# Tuning a nanobody against a MerR family regulator

The target is a MerR family transcriptional regulator from Micrococcales.

Target sequence: MASSASGGRLFSISAVAELTGVGVQSLRQYEAHGLVTPSRSEGGTRLFSRRDIARLRRVRELVDVGANLASIGIILDLQDENTSLRNELRRTQ

Starting nanobody, numbered sequentially along the chain: QVQLVESGGGLVQPGGSLRLSCAASGFTISKYRMGWYRQAPGKQRELVARFNTLIPPYYADSVKGRFTISGDNAKNTVYLQMNSLKPEDTAVYYCNARDRFSDPNDDDGLYWGQGTQVTVSS

Co-folded model of the target and the binder:
Amino acid sequence: MASSASGGRLFSISAVAELTGVGVQSLRQYEAHGLVTPSRSEGGTRLFSRRDIARLRRVRELVDVGANLASIGIILDLQDENTSLRNELRRTQ
Amino acid sequence: QVQLVESGGGLVQPGGSLRLSCAASGFTISKYRMGWYRQAPGKQRELVARFNTLIPPYYADSVKGRFTISGDNAKNTVYLQMNSLKPEDTAVYYCNARDRFSDPNDDDGLYWGQGTQVTVSS
Repeated sequence: MASSASGGRLFSISAVAELTGVGVQSLRQYEAHGLVTPSRSEGGTRLFSRRDIARLRRVRELVDVGANLASIGIILDLQDENTSLRNELRRTQ
Repeated sequence: QVQLVESGGGLVQPGGSLRLSCAASGFTISKYRMGWYRQAPGKQRELVARFNTLIPPYYADSVKGRFTISGDNAKNTVYLQMNSLKPEDTAVYYCNARDRFSDPNDDDGLYWGQGTQVTVSS
């Protein structure tokens, strides 16, 4: 697997569905709600990174406990900001 | 090729105002967590403000009520409005971008500008 900010292996939506157990229509719905932003090939095909797959698993976990898609976006942002702020606190100590 | 270019720094008297700009290229700022950090000589870099997509912006306690972070998606630019400036605000100010969907513990998708000097003195 190649590594870079924009590199690494990319997956089709059908491959992601198999890897995550999330149906293709649900994956499109998550994208429509801004929960994941896959890249596009020149032909317009969705291409998901390993980072996208990891995020989709976080989304699925929250769906499974009953969160709606709008709330999931907020929860993920809050979790990430909490982690970031804890990291900043460690740097200043 | 990701680039962040800061501008708007300078010398200002205490109580004055400055507006910093961070023009981004190579990515869309709406997909990133955009922030401003500062570093004074001999001190560690500190987070000043972070613009968030779905939650309110973060501000360090030392700047709350005086500084405002905002974004202009059309110009792909993030701003830091700095009011009521104090000598303690003297530092190099850095724009920072982190992929909104990356792990905050991960350096992947993390970018820095070169910085712009802000000096607050009589």

All structures and binding effects here are computed predictions, not laboratory measurements.

## CDR1, CDR2 and their neighbours

Is the Y58F+Y111Q variant a stronger or weaker binder than the starting design, our first reference?

Prediction: Neither, about on par. In CDR2, Phe58 rests against the target's Leu85 just as Tyr58 does, suggesting the hydroxyl is dispensable. Position 111 in CDR3 has no steady contact either way. The reference stays.

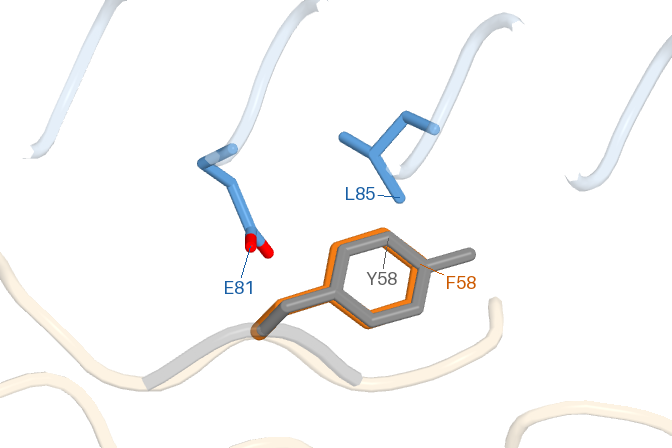
Y58F near Glu81 and Leu85, with the old side chain gray, the new one orange and target residues blue. Throughout, dashed lines are the polar contacts of just the one model drawn; the discussion ignores those that don't recur across predictions.

Which direction does affinity move with R33I+Y58W?

Prediction: Essentially nowhere. The binder's Arg33, in CDR1, lies against the target's Asp80 and forms a salt bridge with Glu81; isoleucine gives up both. Trp58 still meets the target's Leu85. That salt bridge seems expendable, unless the other swap compensates. Neither swap is kept.

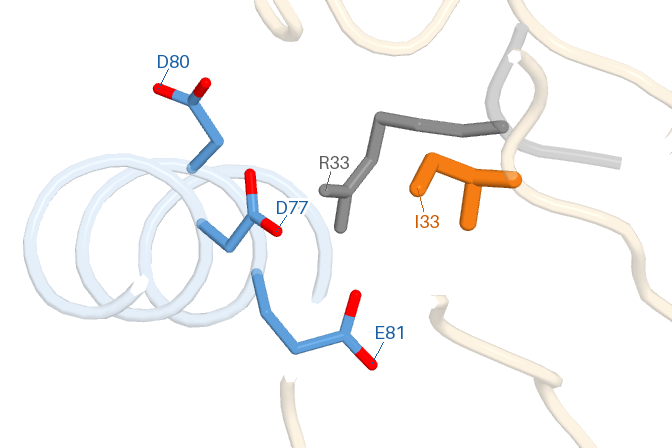
R33I beside the target's Asp77, Asp80 and Glu81.

Does L54I+F101Y damage the interface?

Prediction: Yes, binding likely suffers badly, and no reliable pose emerges. In the reference, CDR2's Leu54 sits on the target's Gly73 and Ile74, while CDR3's Phe101 covers the target's Leu35, Val36, Thr37 and Arg55. Both swaps look conservative, and without a pose neither can be singled out.

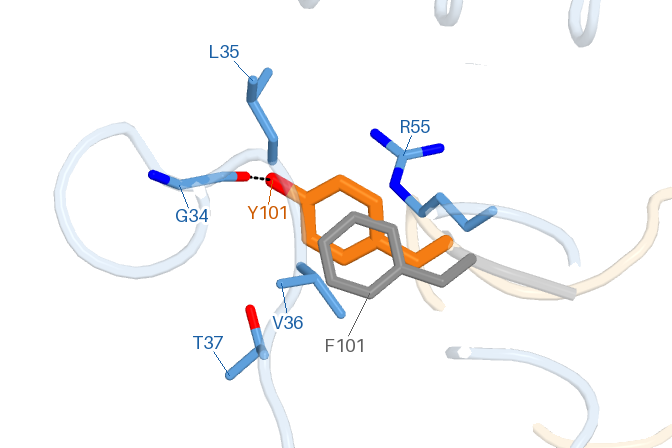
F101Y by the target's Gly34 to Thr37 loop and Arg55.

Does binding survive R33G+P104Q intact?

Prediction: No, it weakens greatly, leaving no dependable model of the complex. CDR3's Pro104 normally lies against the target's Asp80 and Thr83. Removing a proline and introducing a glycine could each loosen a loop. The reference stands.

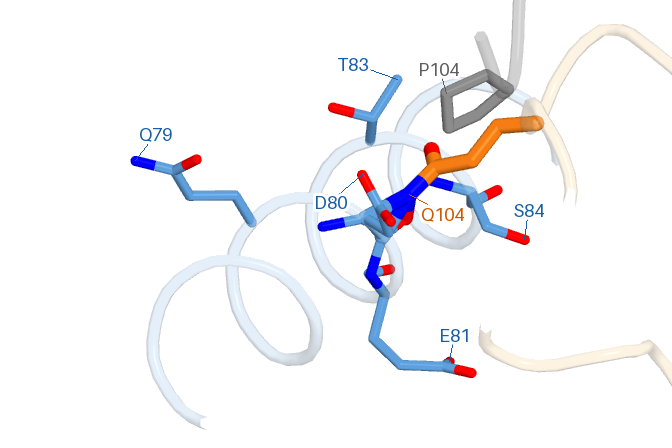
P104Q near the target's Asp80, Thr83 and Ser84.

Is the I55W+F101L variant stronger or weaker than the reference?

Prediction: Weaker. CDR2's Ile55 fits against the target's Asp77, Leu78 and Glu81, but tryptophan keeps only Leu78. Leu101 loses the target's Leu35 and Val36, and the binder's Arg50 loses its salt bridge to Glu81. New contacts from the binder's Thr53 apparently cannot make up for the poorer fit.

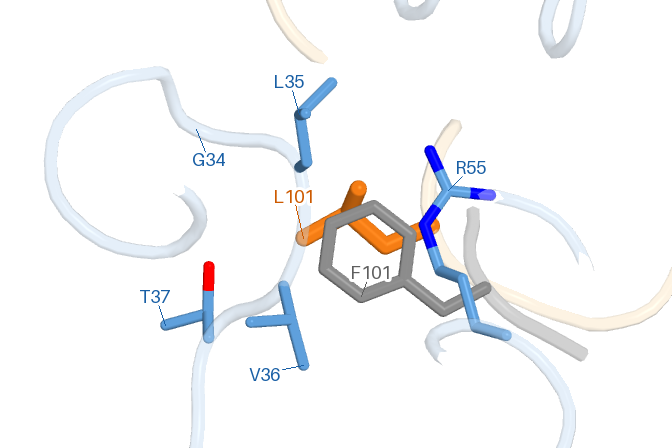
F101L by the target's Leu35, Val36, Thr37 and Arg55.

## CDR3 and the patches around Arg51 and Glu81

Which way does affinity move with N52H+D108Y?

Prediction: Upward. CDR2's Asn52 only grazes the target's Glu81, whereas histidine presses against it and forms a hydrogen bond. In CDR3, Tyr108 gives up the aspartate's salt bridge but stays against the target's Arg51, a pairing that suits an aromatic ring. Either swap may drive the gain, and both enter the new reference.

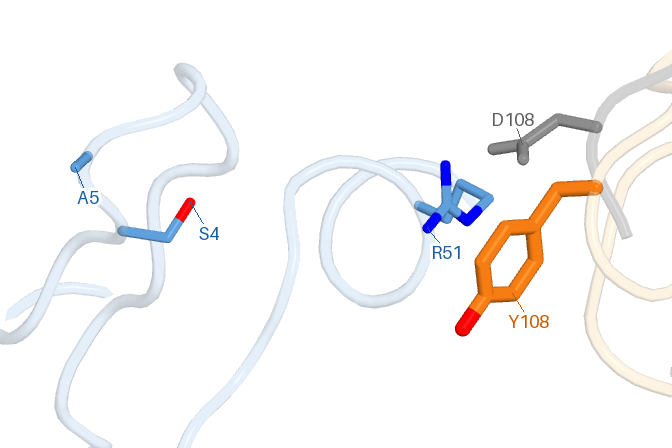
D108Y beside the target's Arg51, Ser4 and Ala5.

Does F101Y+P104A harm the interface?

Prediction: Yes, binding likely suffers severely, and the binder cannot be placed reliably. Tyrosine preserves the ring facing the target's loop, while alanine removes the proline beside the target's Asp80 and Thr83. A slacker CDR3 is one possible cause.

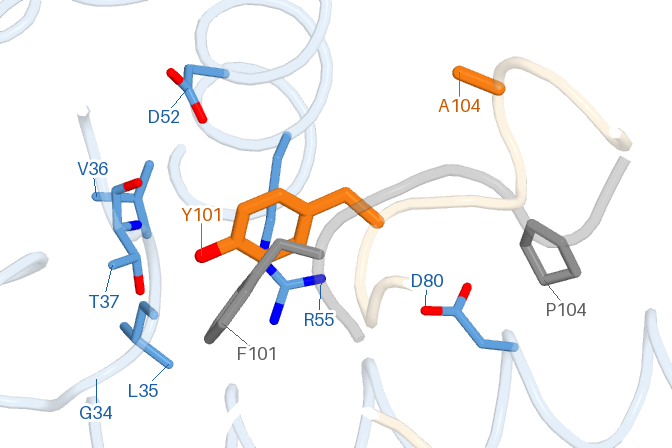
F101Y+P104A laid onto the reference pose, near the target's Gly34 to Thr37 loop, Arg55 and Asp80.

Does binding come through F101R+Y108Q intact?

Prediction: No, it weakens sharply. Arg101 gains a salt bridge to the target's Asp52 and a hydrogen bond to the Thr37 backbone, but leaves Leu35 and Val36 and approaches the like-charged Arg51. Gln108 hardly reaches that arginine. The polar gains seem a poor trade for the aromatic rings.

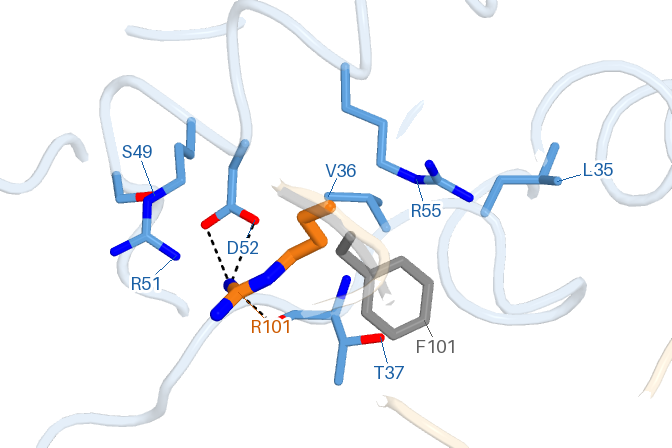
F101R among the target's Thr37, Arg51, Asp52 and Arg55.

Is P104A+Y108Q stronger or weaker than the reference?

Prediction: Much weaker. Ala104 keeps the target's Thr83 but trades Asp80 for Ser84, and Gln108 still touches the target's Arg51. The binder's Phe101 loses the target's Leu35. These small shifts do not fully explain so large a drop.

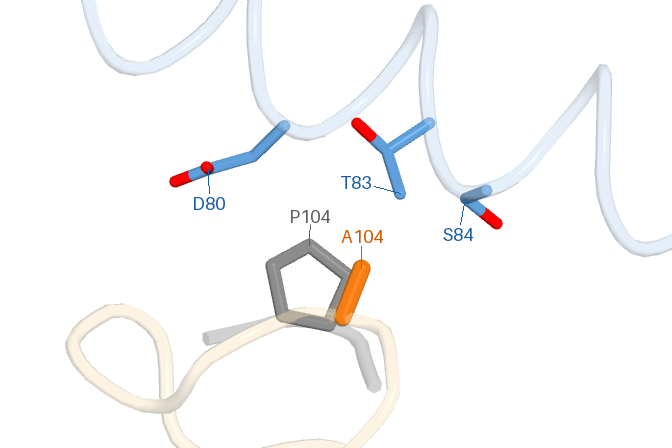
P104A beside the target's Asp80, Thr83 and Ser84.

Where does affinity go with H52R+F101E?

Prediction: Downward. Despite its complementary charge, Arg52 only brushes the target's Glu81, and the histidine's hydrogen bond disappears. Glu101 hydrogen-bonds to the target's Thr37 but loses Leu35 and sits near the negative Asp52. Fit may matter more than charge pairing here.

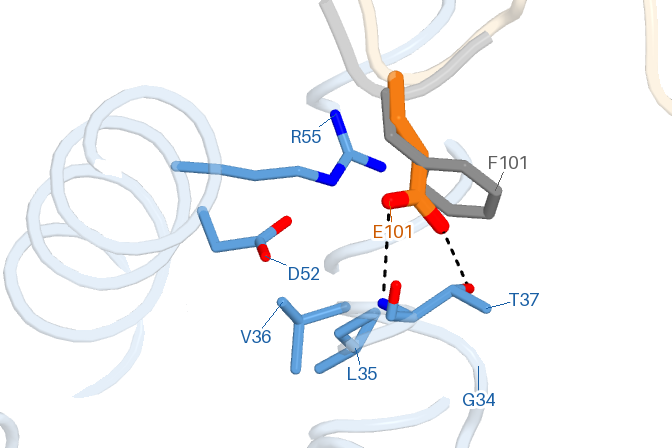
F101E near the target's Thr37, Asp52 and Arg55.

Does R50E+S102N hurt the interface?

Prediction: Yes, binding likely suffers heavily, with no trustworthy pose. CDR2's Arg50 pairs with the target's Glu81, so a glutamate there would plausibly be repelled. CDR3's Ser102 makes only glancing contact with the target's Arg51 and Asp80, and the asparagine's role is unknown.

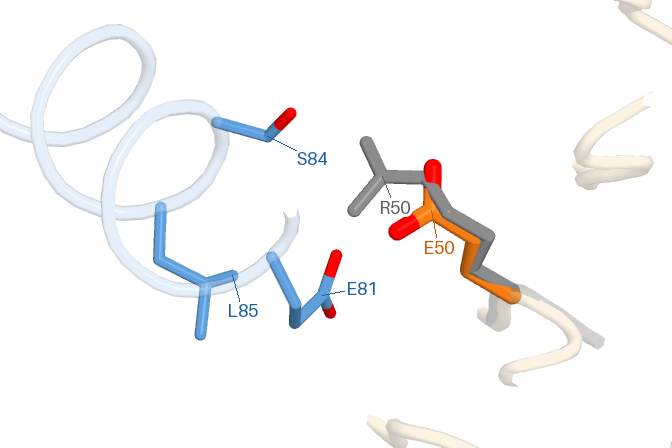
R50E laid onto the reference pose, near the target's Glu81, Ser84 and Leu85.

Does binding hold up under F101R+D106S?

Prediction: No, it falls steeply, and no convincing complex forms. Arginine again replaces the ring at 101, while serine removes a CDR3 negative charge at the fringe of the target's Arg51. Both swaps make the loop more positive, which may suit this arginine-bearing patch poorly.

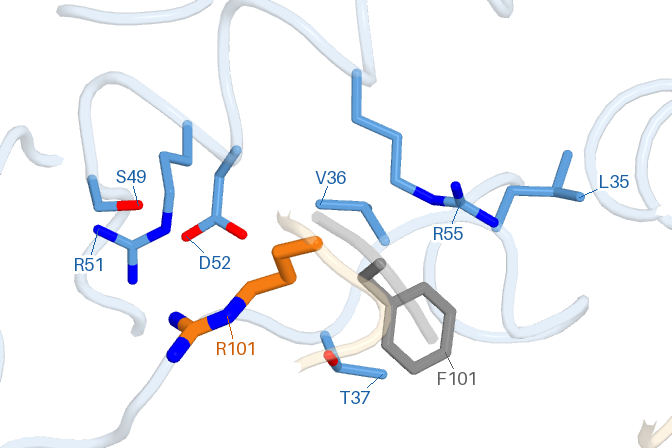
F101R near the target's Arg51, Asp52 and Arg55.

Is the P104A+Y108N variant a stronger or weaker binder?

Prediction: Far weaker, with its pose unresolved. The binder loses the proline that meets the target's Asp80 and Thr83, and the ring that meets its Arg51. Every variant lacking Pro104 has fared badly, though always with a second swap.

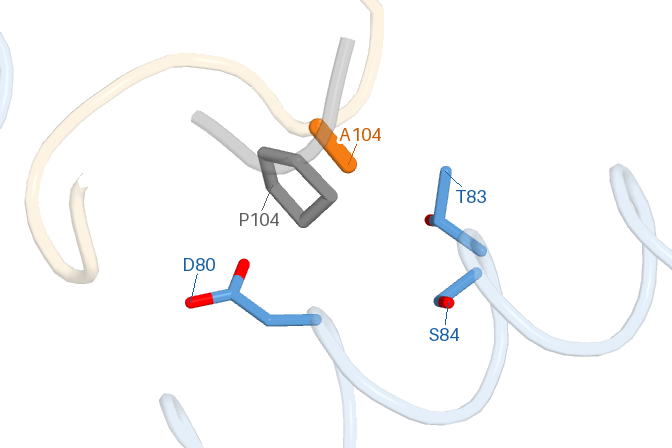
P104A by the target's Asp80, Thr83 and Ser84.

## Side chains across CDR2 and CDR3

Which direction does affinity take with Y58V+Y108D?

Prediction: Downward. Val58 leaves the target's Leu85 and touches Glu81 instead. Asp108 restores the original salt bridge to the target's Arg51, yet the variant still trails the reference. Losing either ring could be responsible.

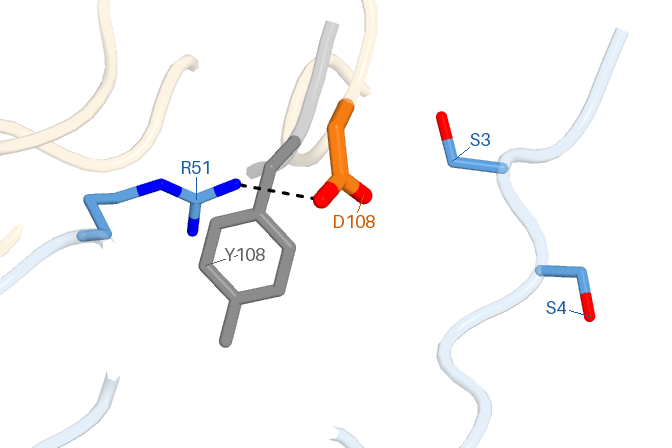
Y108D beside the target's Arg51, Ser3 and Ser4.

Does R50H+F101Y damage the interface?

Prediction: No, it likely benefits binding. His50 replaces the salt bridge to the target's Glu81 with a hydrogen bond and stays snug against it. Tyr101 keeps the phenylalanine's contacts and adds a hydrogen bond to the backbone of the target's Gly34. Both swaps join the reference. The earlier setbacks with F101Y may therefore reflect its partners, L54I and P104A, or a need for His50.

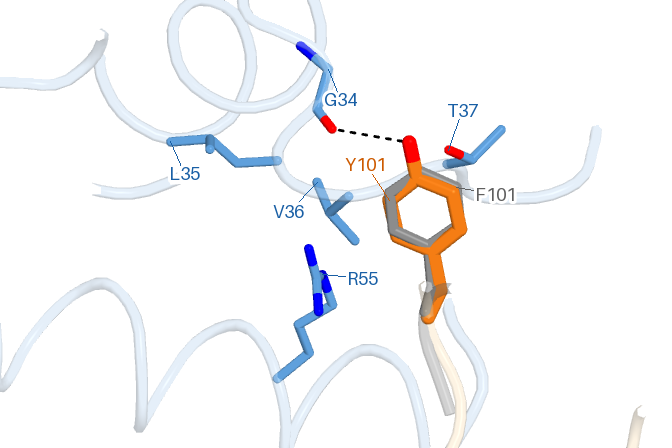
F101Y against the target's Gly34 to Thr37 loop and Arg55.

Does binding survive Y58W+Y108H intact?

Prediction: No, it weakens drastically, and no pose is credible. The tyrosines being replaced rest on the target's Leu85 and Arg51, respectively. Trp58 was tolerated earlier, so suspicion leans toward His108, although the neighbouring CDR2 residues have since changed.

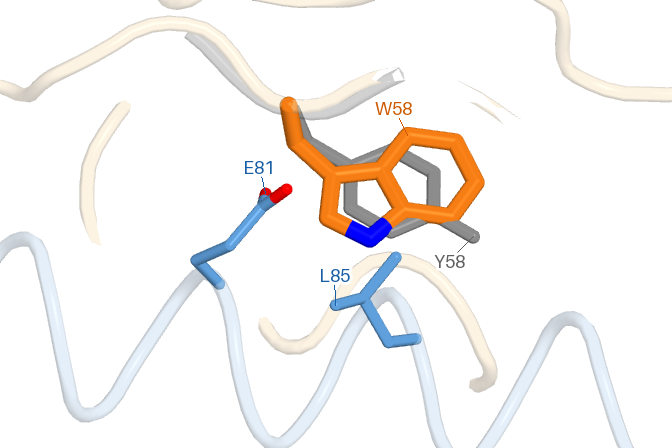
Y58W laid onto the reference pose, beside the target's Glu81 and Leu85.

Is the S102V+D106E variant stronger or weaker than the reference?

Prediction: Stronger. Ser102 merely skims the target's Asp80, whereas valine settles against its Arg51. Asp106 by now forms a salt bridge with that arginine, and the longer glutamate keeps it. The binder's Leu54 also regains a backbone hydrogen bond to the target's Asp77. Closer packing around Arg51 may explain the gain, and both swaps are kept.

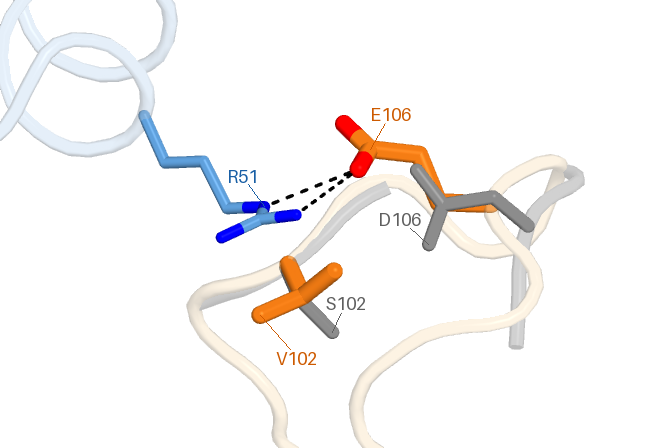
S102V+D106E around the target's Arg51.

## The whole interface

The best design carries R50H+N52H+F101Y+S102V+D106E+D108Y. It is predicted to bind far better than the start, with a confidently modelled interface.

Final sequence: QVQLVESGGGLVQPGGSLRLSCAASGFTISKYRMGWYRQAPGKQRELVAHFHTLIPPYYADSVKGRFTISGDNAKNTVYLQMNSLKPEDTAVYYCNARDRYVDPNEDYGLYWGQGTQVTVSS

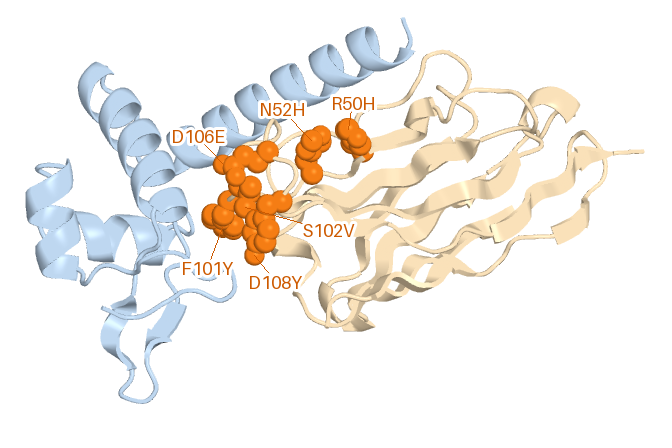
The final complex, with the target pale blue, the binder pale orange and the changed side chains as orange spheres.

What does this target want? Because the swaps came in pairs, preferences at single positions remain inferences.

Along the target's helix from Gly73 to Glu88, the predictions favor histidines at binder positions 50 and 52, both hydrogen-bonding to Glu81. Beside them, Leu54 and Ile55 supply hydrophobic packing, and an aromatic residue at 58 covers the target's Leu85. The binder's Arg100 and Asn105, never varied, bond to the target's Asp77 and Asn87.

In CDR3, the predictions favor an aromatic ring at 101 against the target's Gly34 to Thr37 loop and Arg55, with tyrosine able to reach the backbone. They also favor keeping Pro104, and surrounding the target's Arg51 with Val102, an acidic residue at 106 and Tyr108.

They disfavor variants with a charged or aliphatic residue at 101, an acid at 50, tryptophan at 55, no proline at 104 or a smaller polar residue at 108. A new salt bridge is no guarantee of better predicted binding when close packing is lost along the way.